Substitutions in a Minibinder against a Phage Tail Assembly Protein

The target was a phage tail assembly protein from Gammaproteobacteria.

Target sequence: MTEKTTTAADTDQEAAKNPNETVVALDYPLKRGSKQVHEIVVRKPRAGALRGVSLTDVLQMEVTALNKVLPRITDPALSETELRDIDPADLFQLGGAVTGFLLPRKYREEASE

Starting binder sequence: SPDEDELAFIIALAALIKKVVAHQKKAAKKNGGRYRKYLEEYIRFLEKIITFIERFIRLLTAKINS

All structures and binding outcomes described here were computational predictions, and none was measured experimentally.

1. The substitution R55H, in the binder's second helix, left predicted binding essentially unchanged from the starting design, which served as the first template (the best design so far). The arginine had only grazed target E110, and the histidine made no lasting contact with the target, suggesting that there was little to lose here. The substitution was not kept.

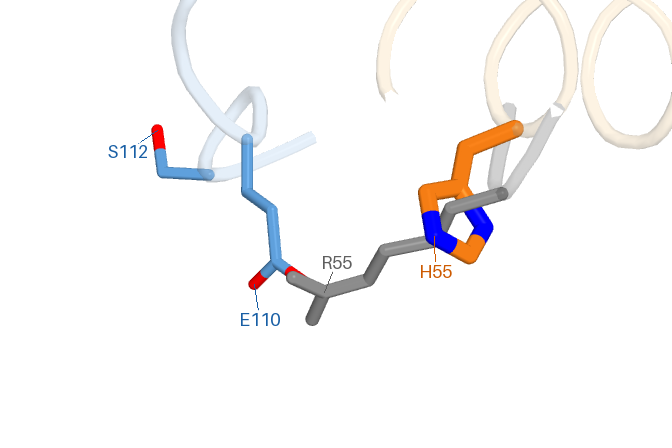
R55H is shown with target E110 and S112, with the old side chain in gray, the new one in orange and the target's residues in blue. Each close-up shows one of several predicted models, with close polar atoms joined by dashes; the text follows the consensus of the predictions, so the two can differ.

2. With F52L, also in the second helix, the modelled interaction was about as strong as before. The phenylalanine had rested against target R108 and E109, whereas the leucine lay against target E110. A smaller nonpolar side chain apparently served about as well along this charged stretch of helix. The template retained F52.

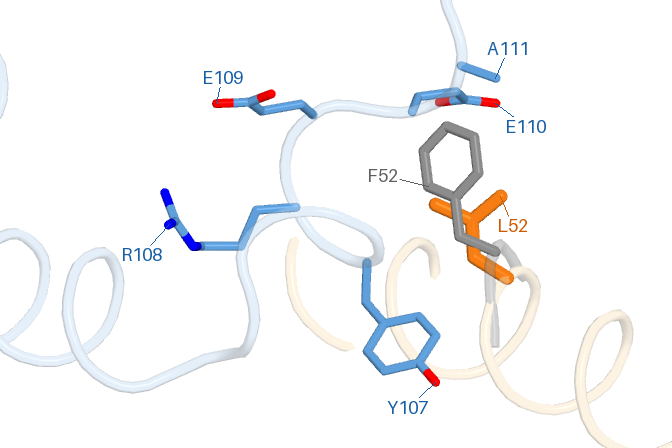
F52L is shown beside target Y107, R108, E109, E110 and A111.

3. The paired substitution R34L/Y35L, early in the second helix, was predicted to boost binding. Binder R34 had formed a salt bridge with target D27 and a hydrogen bond to target Y28; leucine gave up both but still touched the two residues. Binder L35 covered target P88, A89 and F92 as the tyrosine had, and binder Y42 gained packing against target L59. Leucine plausibly suited the nonpolar patch facing position 35, although neither substitution could be credited alone. This variant became the template.

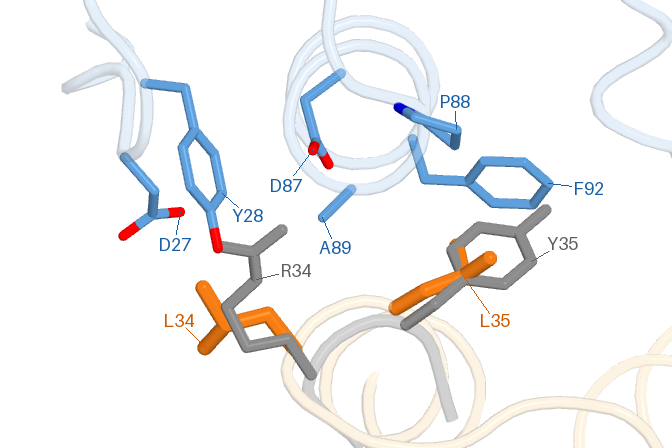
R34L/Y35L is shown with target D27, Y28, D87, P88, A89 and F92.

4. Introducing I10R into the first helix weakened the modelled interaction. The arginine preserved the isoleucine's contact with target Y107 and even added a hydrogen bond to it. However, binder E6 lost both its salt bridge to target K106 and its hydrogen bond to Y107, and binder Y42 no longer packed against target L59. The added positive charge may have disturbed the polar contacts around the target lysine, costing more than the new bond returned. I10 was retained.

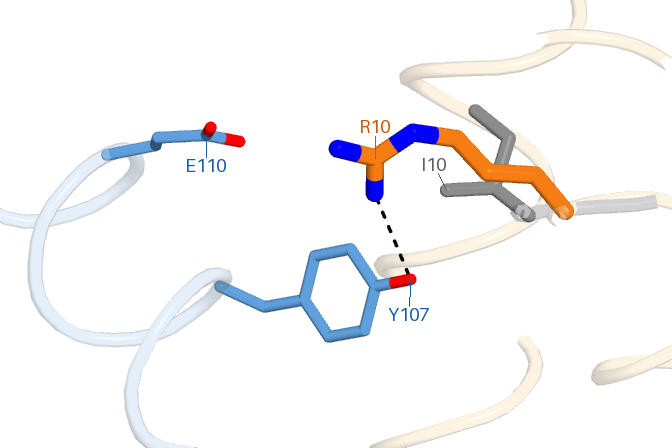
I10R is shown next to target Y107 and E110.

5. Y42S, in the middle of the second helix, was predicted to diminish binding severely. The tyrosine had hydrogen-bonded to the backbone of target L59 while lying against target L59, M61 and T99. The serine variant could not be placed reliably on the target, so its contacts were unknown. Although serine also has a hydroxyl, it was probably too short to reach the same backbone or fill the space left by the ring. The template was unchanged.

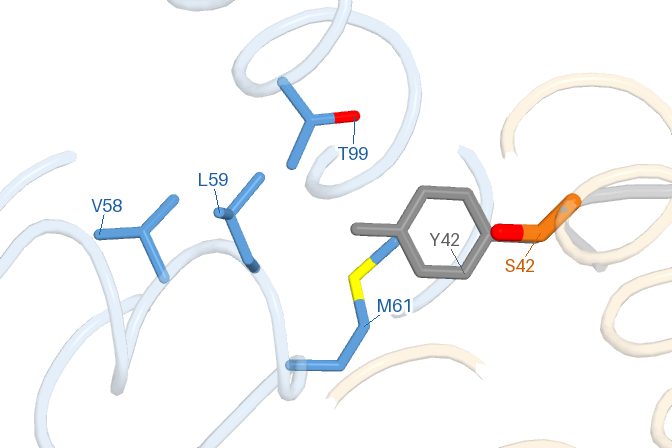
Y42S is laid onto the template's pose, with target V58, L59, M61 and T99.

6. At the same position, Y42V made the modelled interaction much weaker. Again no dependable arrangement of the complex emerged. Valine offered nonpolar surface, but neither the tyrosine's length nor a group able to bond to the backbone of target L59. Together with the serine result, this suggested that a small side chain was insufficient whatever its polarity, without separating the value of the ring from that of its hydroxyl. Y42 stayed.

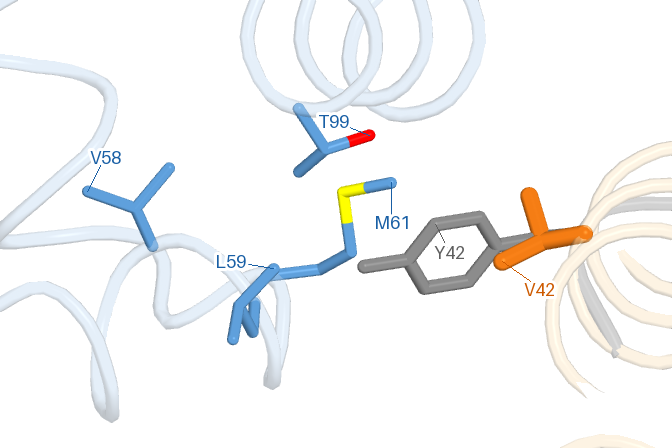
Y42V is superimposed on the template's pose beside target V58, L59, M61 and T99.

7. The first-helix substitution V20H brought a large fall in predicted binding. Valine had sat against target L59 and Q60, while the histidine variant had no trustworthy placement from which to read contacts. A bulkier, more polar ring may have fitted poorly where a compact hydrophobic side chain met the target helix. The template kept V20.

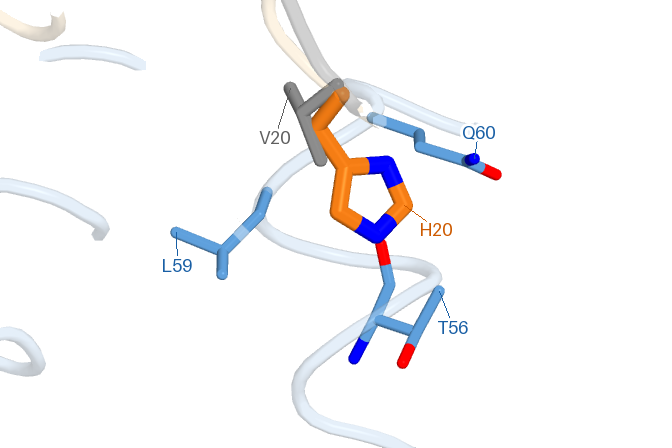
V20H is overlaid on the template's pose, with target T56, L59 and Q60.

8. When Y38L was made in the second helix, the modelled interaction became far weaker. The tyrosine had joined two parts of the target, hydrogen-bonding to D27 in a loop and leaning on A89 and Q93 in a helix. Leucine could supply neither that bond nor a flat aromatic face. This was a possible explanation only, since the variant's position on the target was uncertain. It was set aside.

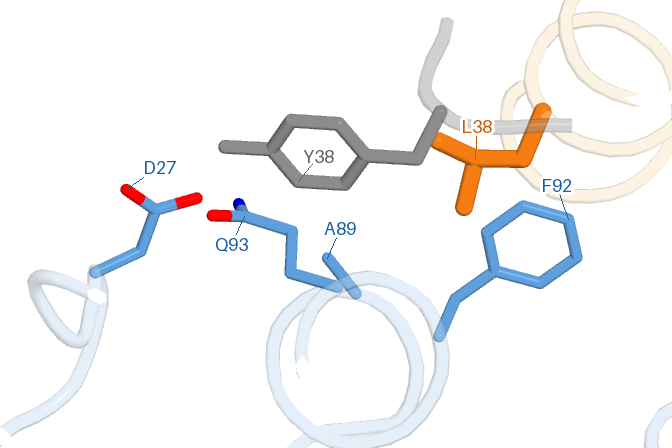
Y38L is shown among target D27, A89, F92 and Q93.

9. F56D, toward the far end of the second helix, was predicted to boost binding greatly. Phenylalanine had simply rested on target Y107. Aspartate maintained that contact, hydrogen-bonded to the same tyrosine and formed a salt bridge with target K106, taking over two polar interactions from binder E6. Binder F9, L16 and F45 also gained contacts with target P104, L55 and A111, respectively, while binder I49 lost target L103. A carboxylate here appeared to complement the adjacent lysine and tyrosine, and perhaps helped both helices settle. F56D was carried forward in the new template.

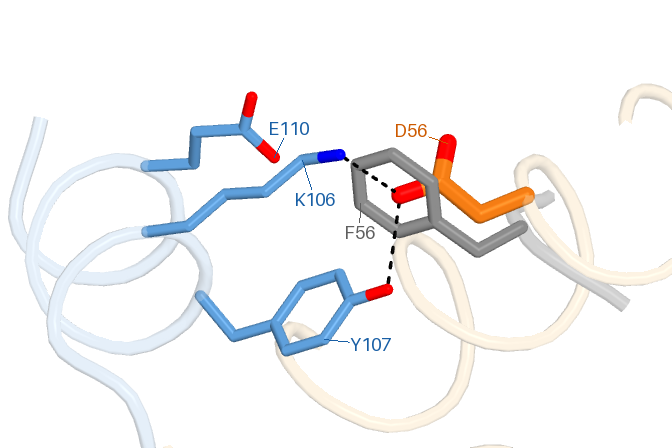
F56D is shown with target K106, Y107 and E110.

10. On this template, Y38H diminished predicted binding. Histidine preserved the hydrogen bond to target D27 and the contacts with target A89 and Q93, but lacked the tyrosine's packing against D27 and F92. Binder Y42 also lost touch with target F92. The hydrogen bond alone therefore seemed insufficient, and the larger ring probably mattered for the surface it covered. Y38 was kept.

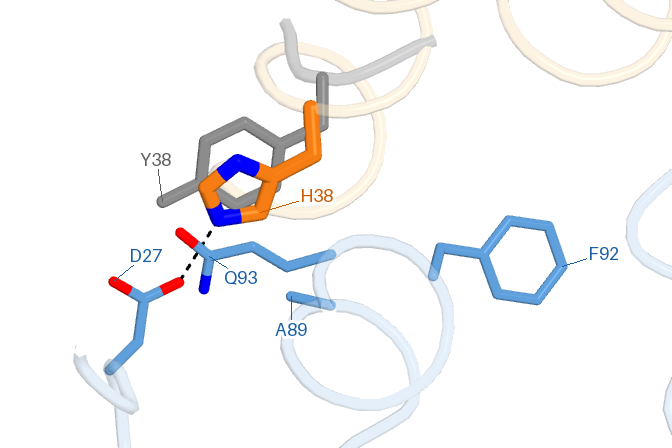
Y38H is shown alongside target D27, A89, F92 and Q93.

11. F9Y, in the first helix, made no appreciable difference to the strength of the modelled interaction. Phenylalanine had lain against target P104, which the tyrosine only brushed, and binder I10 lost its contact with target Y107. The added hydroxyl found no partner, and the reduced packing was apparently tolerated. The template remained as it was.

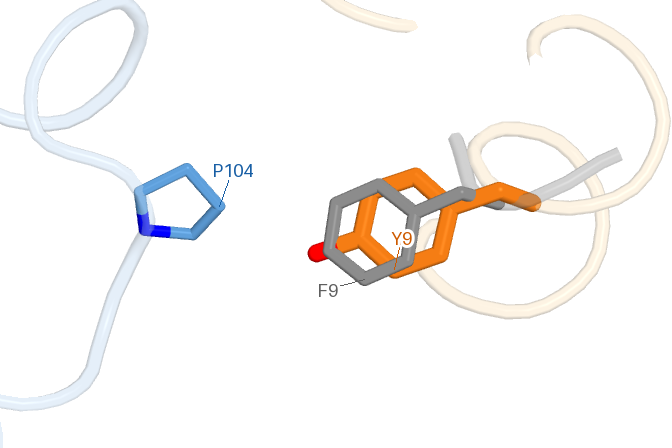
F9Y is shown next to target P104.

12. With L39I in the second helix, the modelled interaction grew stronger. Both isomers touched target F92, but binder Q24, in the first helix, shifted its packing from target Q60 to F92. Branching closer to the backbone may have let the two helices fit more snugly around the target's aromatic ring, although the contacts of position 39 itself did not explain the gain. This variant became the template.

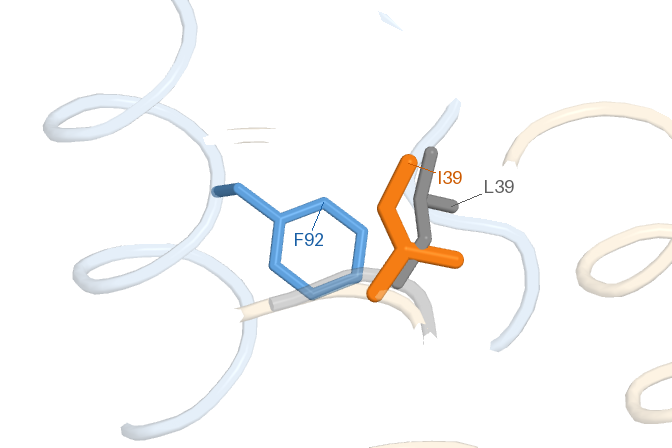
L39I is shown with target F92.

13. The second-helix substitution F45W left predicted binding at about the same level. Both rings contacted target L103 and A111, and tryptophan exchanged the phenylalanine's contact with target R108 for one with G100. The site seemed to have room for a larger aromatic group without rewarding the extra bulk. F45 remained in the template.

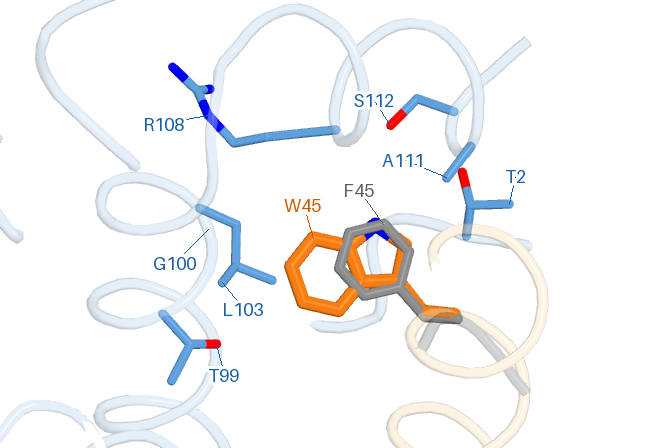
F45W is shown among target T2, T99, G100, L103, R108, A111 and S112.

14. Combining L34F/E41K in the second helix was predicted to diminish binding. Binder L34 had touched target D27 and A89, whereas phenylalanine touched D27 and Y28. Neither glutamate nor lysine at binder position 41 engaged the target persistently. Elsewhere, binder I49 regained target L103 and binder L16 lost target L55. Either the altered packing or the charge reversal could have been responsible, and the trial did not distinguish them. Neither substitution was adopted.

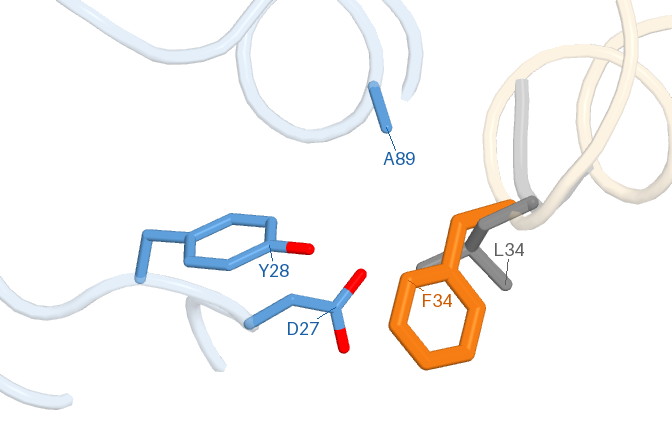
L34F is shown beside target D27, Y28 and A89.

15. F9V/L34K, which altered one position in each helix, produced a modelled interaction comparable in strength to the template's. Valine lost the phenylalanine's contact with target P104. Lysine stayed against target D27 and formed a salt bridge with it, but gave up the leucine's contact with target A89. Binder F45 also picked up a contact with target A9. The effects may have cancelled, or each may have been small. The pair was not carried forward.

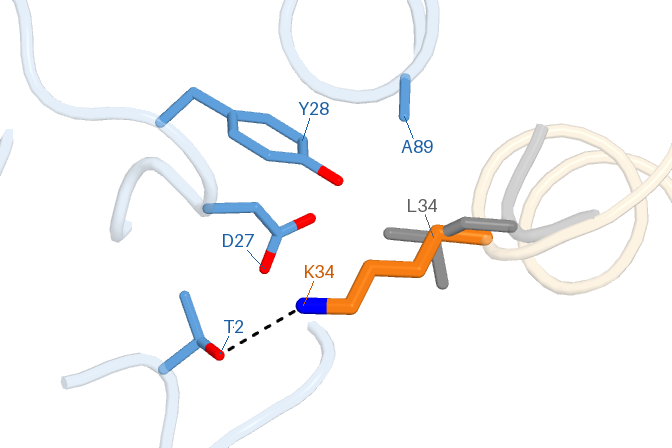
L34K is shown with target T2, D27, Y28 and A89.

16. The second-helix pair I49V/D56Y weakened the modelled interaction. Binder I49 had contacted target Y107 and A111, while valine met R108 instead. Tyrosine at binder position 56 still lay against target Y107 but lacked the aspartate's hydrogen bond to it and salt bridge to K106, both of which reverted to binder E6. Binder F9 moved from target P104 to Y107, and binder L13 and F52 lost target P104 and A111, respectively. Removing the carboxylate was a likely cause, given trial 9, although a contribution from I49V could not be excluded. The template kept I49 and D56.

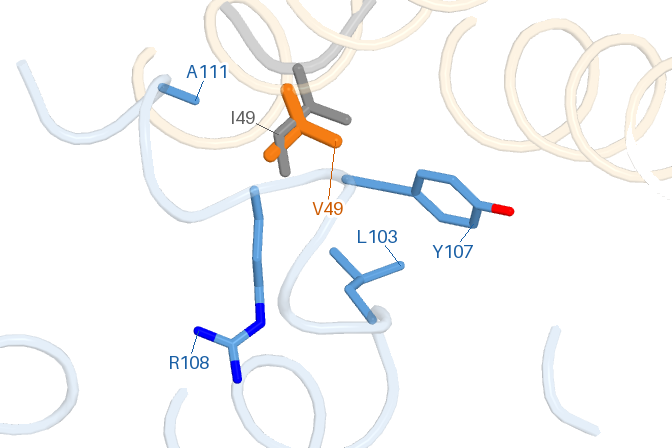
I49V is shown alongside target L103, Y107, R108 and A111.

17. Y38I, in the second helix, was predicted to diminish binding. Isoleucine maintained contact with target A89, F92 and Q93 but lost both the hydrogen bond and the packing with target D27. Histidine had preserved that bond with less packing, and leucine, on an earlier template, had also fallen short. Tyrosine thus appeared to be favored because it combined broad coverage with a polar tip. The substitution was not kept.

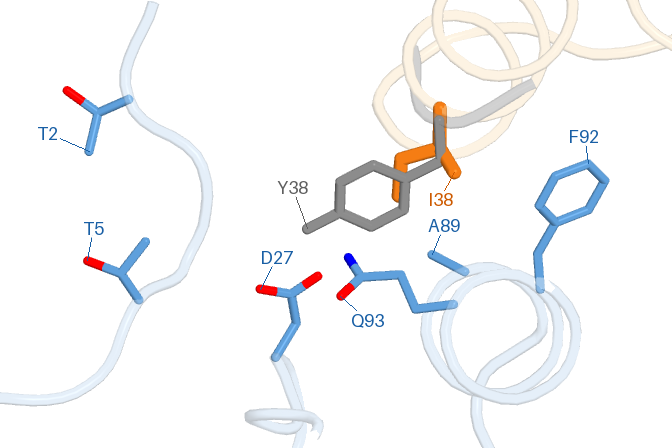
Y38I is shown among target T2, T5, D27, A89, F92 and Q93.

The best design in the series was the variant from trial 12, which carried R34L/Y35L/L39I/F56D. Its interface was modelled with confidence, and its predicted binding was much stronger than that of the starting design.

Final binder sequence: SPDEDELAFIIALAALIKKVVAHQKKAAKKNGGLLRKYIEEYIRFLEKIITFIERDIRLLTAKINS

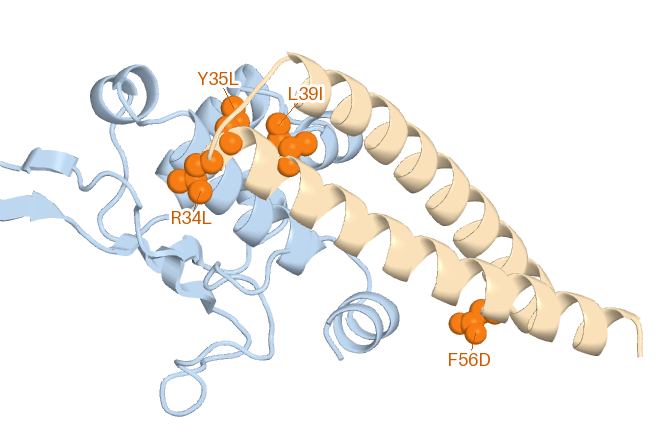
The whole final complex is shown with the target in pale blue, the binder in pale orange and the side chains that differ from the start as orange spheres.

Overall, the predictions favored a binder anchored by two tyrosines and a compact nonpolar residue. Binder Y38 bonded to target D27 while covering A89, F92 and Q93. Binder Y42 bonded to the backbone of target L59 while lying against M61, F92 and T99, and binder V20 fitted against target L59 and Q60. Around target F92, aliphatic side chains were favored: isoleucine over leucine at binder position 39, and leucine at 35, although the latter was tested only together with leucine at 34. At the other end of the interface, target K106 and Y107 were best matched by aspartate at binder position 56, which gave the largest predicted gain.

The predictions argued against small residues at binder position 42, leucine, isoleucine or histidine at 38, histidine at 20, arginine at 10 and an aromatic ring in place of the acid at 56. The L34F/E41K combination was also disfavored. Binder positions 9, 45, 52 and 55 accepted the replacements tried with little effect. For this target, the favored pattern was close nonpolar packing around its L59 and F92, tyrosines long enough to pack and hydrogen-bond at once, and a negative charge facing its K106 and Y107.